Minibinder variants against fimbrial protein

The target was a fimbrial protein with the sequence: MNTLYKALCAACGSALLYAGTAQADHGEISISGQVLAPTCIVNGGNGNLPVSLPDVNATLLSRPGQVAGQTSFQLRLTNCAPTVSRVSTYFEPGPTISPEGRLIVDAGGSRNVQIELLNSSFAPMDLSAAKRSQRSQTVQIVGGNATLDYHARYYATGAATPGLVSTRVQYSLDYL

The starting binder had the sequence: DKEQLEKDIKEQLKKIEEYAKGKISLEELKDYFEEKGLYELFEDKFKEGDAKKIKEKLLEFAEEYRKNQ

Computed backbone of the complex, before any changes:
Amino acid sequence: MNTLYKALCAACGSALLYAGTAQADHGEISISGQVLAPTCIVNGGNGNLPVSLPDVNATLLSRPGQVAGQTSFQLRLTNCAPTVSRVSTYFEPGPTISPEGRLIVDAGGSRNVQIELLNSSFAPMDLSAAKRSQRSQTVQIVGGNATLDYHARYYATGAATPGLVSTRVQYSLDYL
Amino acid sequence: DKEQLEKDIKEQLKKIEEYAKGKISLEELKDYFEEKGLYELFEDKFKEGDAKKIKEKLLEFAEEYRKNQ
């Protein structure tokens, strides 16, 4: 009587094998991702960075191309998201950008002077240029941190006149 | 600033020498200078690919900077 049980099990086993050979003709596509917050904190969360140049005598700025009062400033980046590895500063276009790529100073003060920005290699930047063409350096983000070093200086466009110098530029971070 | 400039120039000269010796490609040297924000100042010398002319331009840049300090 064991032959009938073995024959029935073999037939069921064969049916299961045939059912097992019919592989799935449909399935699930899983789509996942993440929307991330802004990637770095600038200067402890105060993104507005005041830069004060020293007072200089107008005699140092008496002819076009003369420079004076070079002052370092820094964007200190912290809490950078782990998804980014390199960063530069993009200096945004605006009404203070001269055709020569310098900062135009406010009216009513010193004349024949602009503010020139230098990169960390001490080369003049072109703030009138497109993103990634301004000569703004790229730095590595290490341990969620980076430092972007820049310099500002007076630049004579003619014989500078005595007066106050004030200007501004908007910026954003360019992650690579 | 003067000490940092001299350190930077020395490193940049070393990179140009690596290119001259064939240790790195011209494209790798261009990428290095682009990351430092220097490439556009040297672009005409990179088109020629002559390591001696790139070096001369770098030394000219350094001397011009020193005069303005």
């Amino acid at each position: 009587m064991n032959t009938l049980y073995k024959a029935l099990c073999a037939a069921c086993g064969s049916a299961l094998l045939y059912a097992g050979t019919a592989q799935a003709d449909h399935g699930e596509i899983s789509i996942s991702g993440q929307v991330l917050a802004p990637t770095c904190i600038v200067n402890g969360g105060n993104g507005n960075l005041p830069v004060s140049l020293p007072d200089v005598n107008a005699t140092l700025l008496s002819r076009p191309g003369q420079v004076a009062g070079q002052t370092s400033f820094q964007l200190r980046l912290t809490n950078c998201a782990p998804t980014v590895s390199r960063v530069s500063t993009y200096f945004e276009p605006g009404p203070t950008i001269s055709p020569e790529g310098r900062l135009i100073v406010d009216a009513g003060g010193s004349r024949n002077v602009q503010i020139e920005l230098l990169n960390s290699s001490f080369a003049p930047m072109d703030l009138s240029a497109a993103k990634r063409s301004q000569r703004s350096q790229t730095v590595q983000i290490v341990g969620g941190n980076a430092t972007l070093d820049y310099h500002a200086r007076y630049y004579a466009t003619g014989a500078a006149t005595p007066g106050l110098v004030s200007t501004r530029v908007q910026y954003s971070l360019d992650y690579l | 600033d003067k000490e940092q400039l001299e350190k930077d120039i020395k490193e940049q000269l070393k990179k140009i020498e690596e290119y001259a010796k064939g240790k790195i490609s011209l494209e790798e040297l261009k990428d290095y200078f682009e990351e430092k924000g220097l490439y556009e100042l040297f672009e005409d010398k990179f088109k020629e690919g002559d390591a001696k002319k790139i070096k001369e331009k770098l030394l000219e840049f350094a001397e011009e900077y020193r005069k303005n300090q």

All structures and effects described here were predicted by a structural model and, though plausible, have not been checked by experiment.

The first design carried L38Y, in helix 3 of the binder, and the change was predicted to decrease affinity for the target. L38 had rested against target S121, whereas the tyrosine variant could not be placed on the target with confidence. Tyrosine is longer and more rigid than leucine, so the space beside S121 was probably too tight for it. The starting sequence remained the current lead.

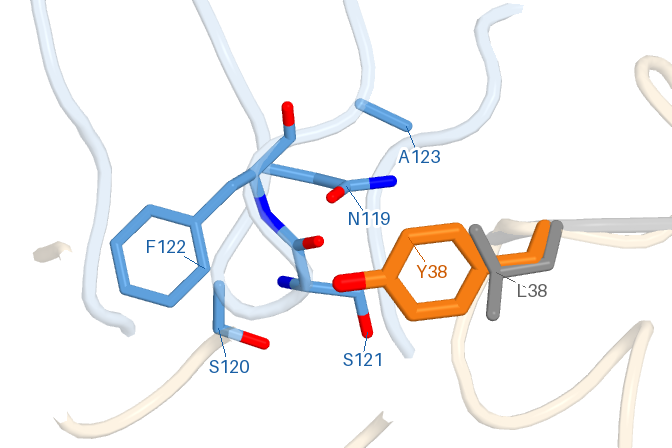
L38Y laid onto the earlier design's pose near target N119, S120, S121, F122 and A123, with the old side chain in gray, the new one in orange and target residues in blue. The close-ups each come from a single predicted structure, whose polar contacts are dashed; the discussion ignores those that don't recur across predictions.

The E40G variant, also altered in helix 3, was predicted to bind the target far more strongly. Binder E40 had lain against target R135 without forming a salt bridge, despite their opposite charges, and G40 only grazed that arginine. Reduced contact does not by itself explain so large a gain. The glutamate may have crowded R135, or glycine may have let the nearby backbone settle more comfortably against the target. E40G was carried forward, and this design became the current lead.

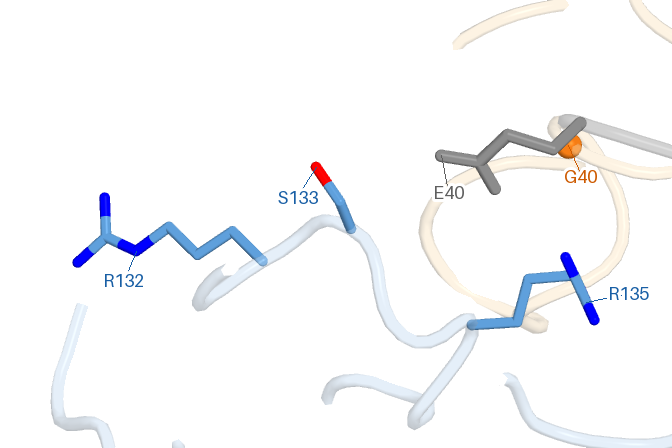
E40G with target R132, S133 and R135.

Predicted binding strength for E35Y, in helix 2, was lower than for the current lead. Binder E35 had formed a salt bridge with target R86 and had sat against target T138, with a hydrogen bond joining their backbones. Y35 preserved the contacts with T138, but it met R86 through a neutral hydrogen bond and side-chain packing. These apparently did not make up for the lost charge pairing, and E35 was retained.

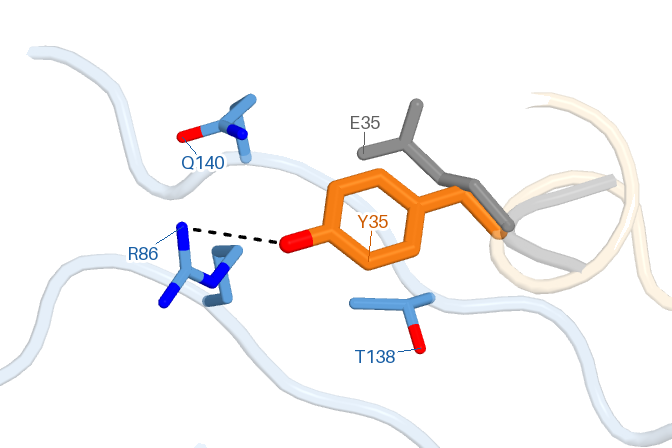
E35Y with target R86, T138 and Q140.

In the binder loop between helices 2 and 3, the G37V change sharply decreased the computed affinity. The backbone of G37 had made a hydrogen bond to target N119, and with valine there the model found no reliable arrangement of the complex. Glycine allows close approaches and backbone angles that are difficult for a branched residue. Valine probably either distorted the turn or collided with the target, and the mutation was dropped.

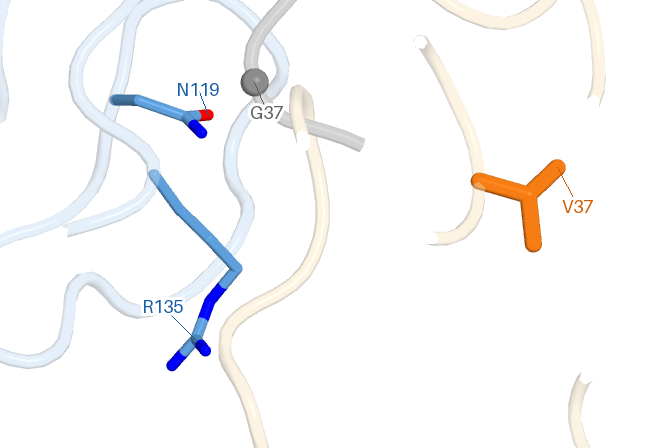
G37V laid onto the earlier design's pose, with target N119 and R135.

The next design, F61N in helix 4, was expected to bind the target much more weakly. Binder F61 had made nonpolar contact with target F122 and A123, while the position of the asparagine variant on the target was uncertain. A small polar amide is a poor substitute for a phenyl ring against such a surface, so the loss of hydrophobic packing was the likely cause. The ring may also have helped hold the binder's own helices together. The current lead kept F61.

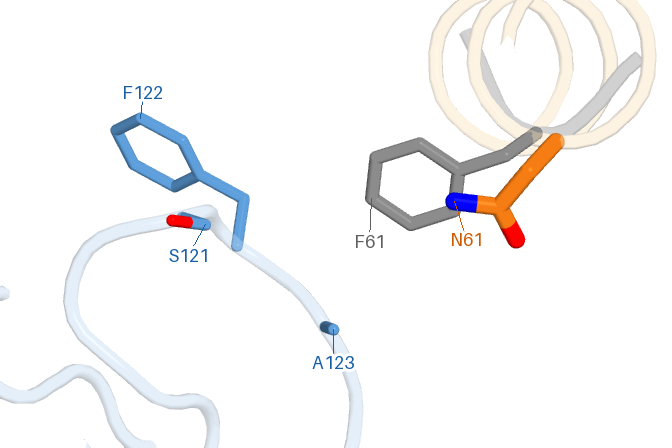
F61N with target S121, F122 and A123.

Modelled binding strength for K36Q, at the end of helix 2, fell far below that of the current lead. Binder K36 had been hydrogen-bonded to target S121 through its backbone, and the variant gave no trustworthy binding geometry. Glutamine offers the same backbone groups, so that contact does not account for the result. The charge or length of lysine may have mattered indirectly, perhaps by steadying the end of the helix ahead of the turn. K36 stayed in place.

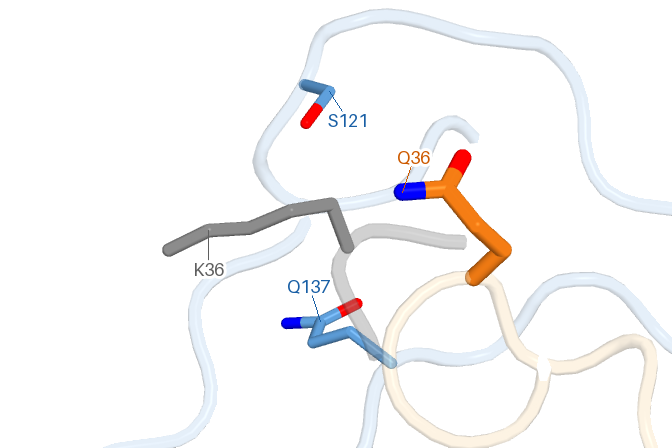
K36Q with target S121 and Q137.

Within helix 3 of the binder, the L41E change greatly reduced predicted affinity. L41 had leaned on target R135, and the glutamate variant could not be docked convincingly. An acidic residue beside an arginine might look attractive, but arginine also has a hydrocarbon stem and a flat face that suit a nonpolar neighbor. Glutamate probably removed that kind of packing and put a charge in a partly buried spot. It was not kept.

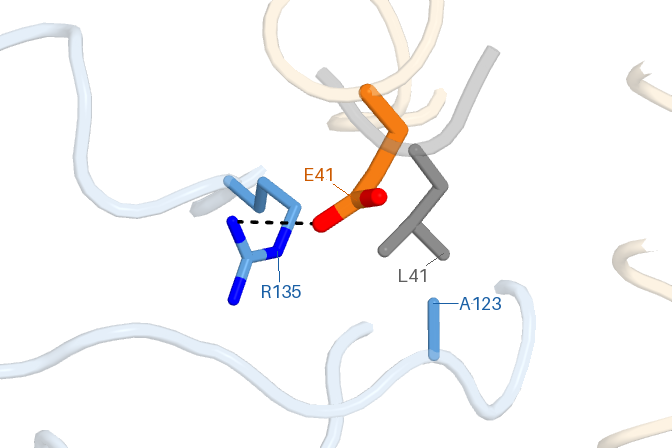
L41E with target A123 and R135.

All told, the D1E variant was predicted to bind about as well as the current lead. At the binder's N-terminus, D1 had made a hydrogen bond to target Q70 and contacted target F122. The longer E1 did the same, added hydrogen bonds to target S72 and H151, and also lay against H151. The extra contacts brought no clear benefit, possibly because exposed hydrogen bonds compete with water and a longer side chain costs more to hold still. D1 was retained.

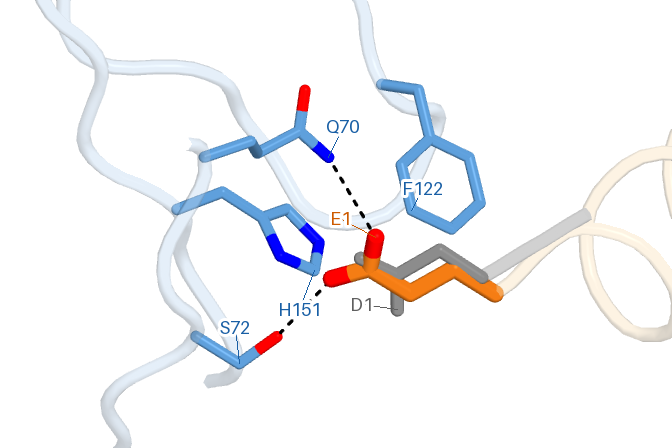
D1E with target Q70, S72, F122 and H151.

For D1S, at the same position, computed binding strength was lower than for the current lead. Serine lost the hydrogen bond that aspartate had made to target Q70 and kept only a glancing contact with target F122. Taken with the glutamate result, this suggested that the position needed enough reach to engage Q70, although the effects of length and negative charge could not be separated. The current lead was unchanged.

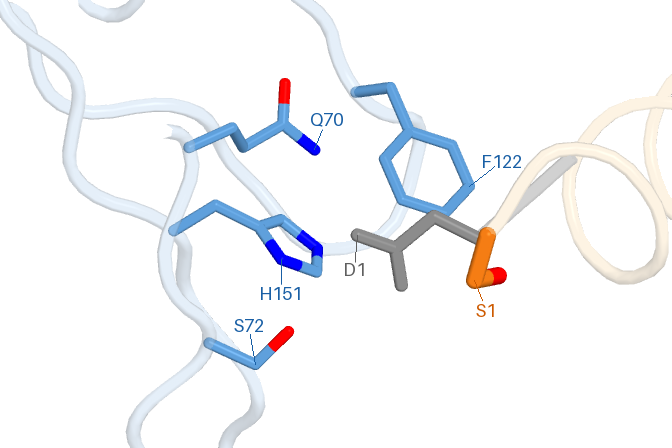
D1S with target Q70, S72, F122 and H151.

At the binder's C-terminus, the Q69H change decreased the modelled affinity. Q69 had been hydrogen-bonded to target Q70 in the starting complex but only brushed it in the current lead. H69 formed a hydrogen bond to Q70 and settled against it, so the local contacts looked richer and did not explain the poorer outcome. The glutamine was kept.

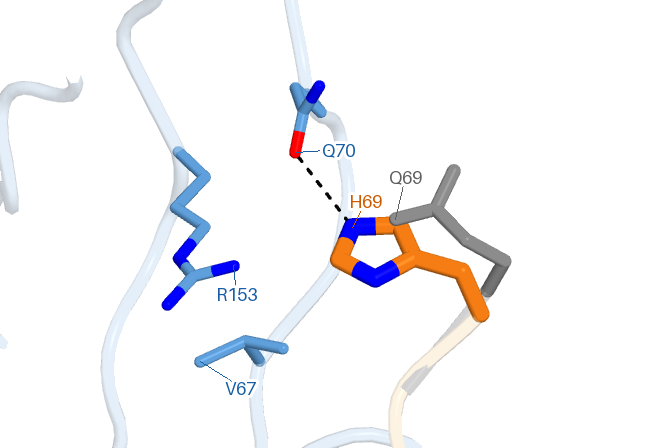
Q69H with target V67, Q70 and R153.

The L5F variant, altered in helix 1, was predicted to bind the target more strongly. Binder L5 had sat against target F122, and F5 had the same partner. The gain therefore probably came from a better fit, since phenylalanine offers a larger nonpolar surface and can meet F122 ring to ring. L5F joined E40G in the current lead.

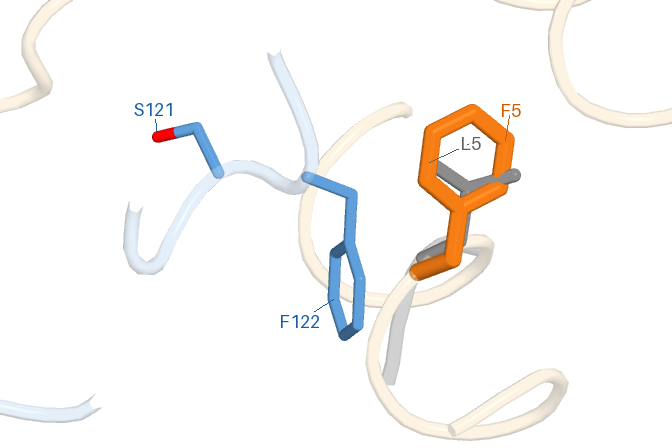
L5F with target S121 and F122.

Expected binding strength for D8N, about one turn further along helix 1, was higher than for the current lead. Binder D8 had made only faint contact with target S120 and F122, whereas N8 formed a hydrogen bond to the backbone of S120. The two side chains are nearly the same size, but the asparagine amide can donate a hydrogen bond to a backbone carbonyl, which a charged aspartate cannot. That ability, perhaps along with the removal of a charge beside F122, was a reasonable explanation. The current lead now carried L5F/D8N/E40G.

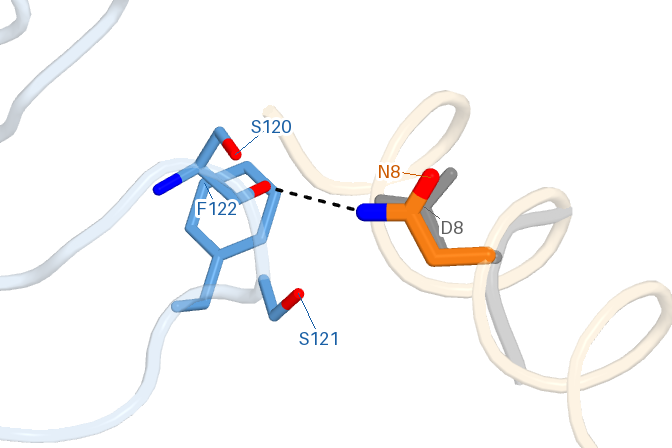
D8N with target S120, S121 and F122.

Made again on this background, the D1E change did not appreciably alter predicted affinity. Binder D1 by now formed hydrogen bonds to both Q70 and S72 of the target, as well as touching F122. E1 preserved these and again reached target H151 with a hydrogen bond and packing, but elsewhere binder Y65 no longer rested against target Q70. The gain and loss may have offset each other, though the earlier neutral result also suggested that reaching H151 was worth little. Aspartate stayed in the current lead.

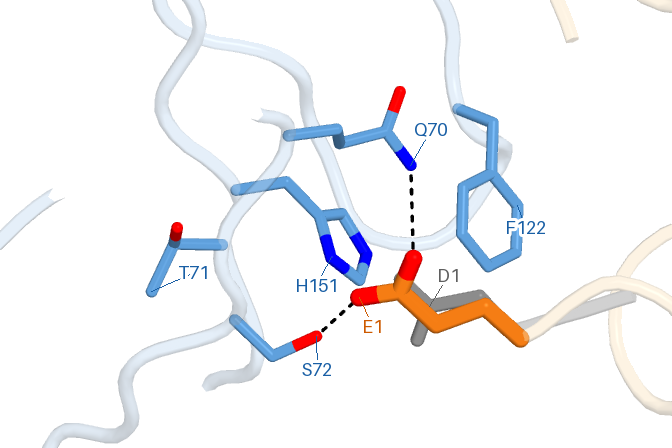
D1E with target Q70, T71, S72, F122 and H151.

The Q12H variant, another change in helix 1, was computed to bind the target more weakly. Both the glutamine and the histidine only skimmed target S121, so contacts at the mutated site offered no explanation. Elsewhere, binder E35 lost its packing against target T138. The histidine ring may have shifted how the binder sat, but that link was uncertain. Q12 was retained.

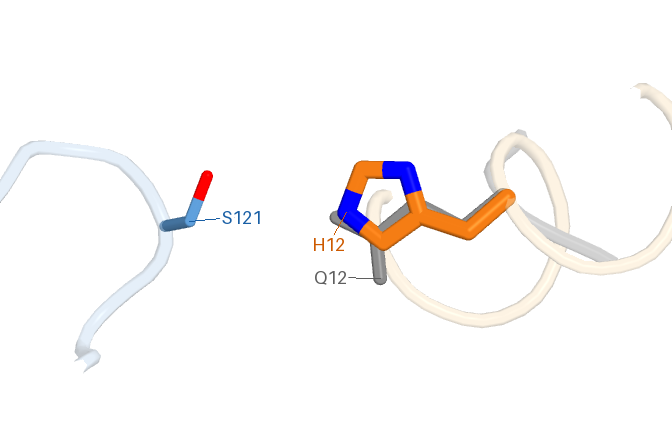
Q12H with target S121.

Predicted binding strength for E35W was roughly level with the current lead. The tryptophan gave up the salt bridge from binder E35 to target R86, kept the backbone hydrogen bond with target T138, and spread across target R86, T138, V139 and Q140. This broader packing may have repaid the lost charge pairing in a way that the smaller ring of tyrosine had not, although the two were tried on different backgrounds. With no clear gain, E35W was not carried forward.

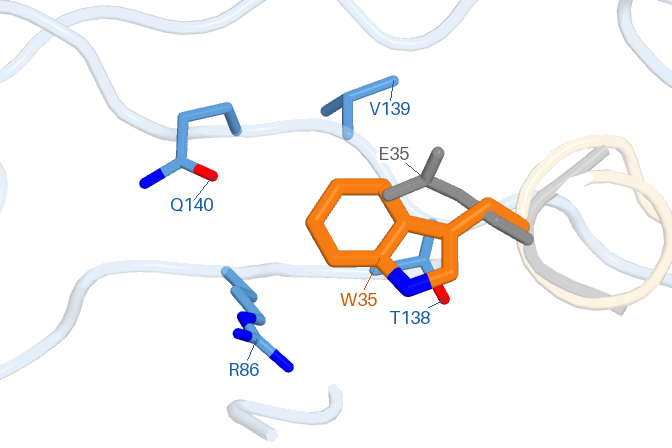
E35W with target R86, T138, V139 and Q140.

The best design overall was L5F/D8N/E40G, which had a confidently modelled interface and was predicted to bind far more strongly than the starting binder.

Its sequence was: DKEQFEKNIKEQLKKIEEYAKGKISLEELKDYFEEKGLYGLFEDKFKEGDAKKIKEKLLEFAEEYRKNQ

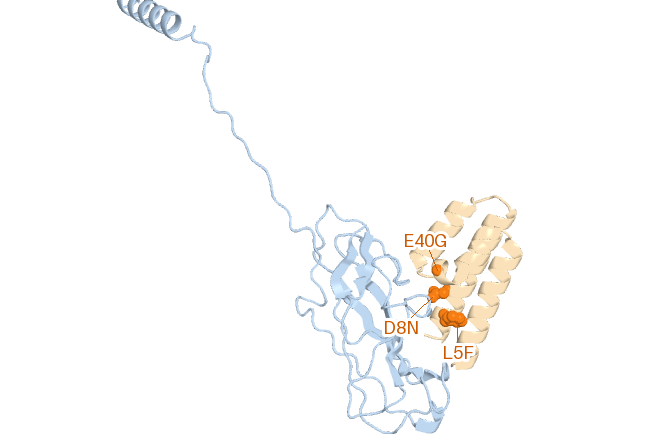
The whole final complex, with the target in pale blue, the binder in pale orange and the residues changed by L5F/D8N/E40G as orange spheres.

Overall, the predictions favored a binder built around the target loop from N119 to A123. Target F122 was surrounded by binder D1, Q4, F5, F61 and Y65, and aromatic side chains did best at the two nonpolar positions varied there, with phenylalanine preferred to leucine at 5 and strongly preferred to asparagine at 61. The polar part of that loop was suited by a neutral amide at binder position 8, bonded to the backbone of target S120, and by hydrogen bonds from the backbones of binder K36 and G37 to target S121 and N119.

Around this center, the predictions favored leucine at binder positions 38 and 41, against target S121 and R135, and glycine over glutamate at 40. Position 35 was served about equally by a glutamate paired with target R86 or a broadly packed tryptophan, and position 1 by either acidic residue reaching target Q70. The binder mutations most to be avoided were K36Q, G37V, L41E and F61N, followed by tyrosine at 35 or 38, serine at 1 and histidine at 12 or 69. Extra contacts from either end of the binder brought no predicted gain in affinity.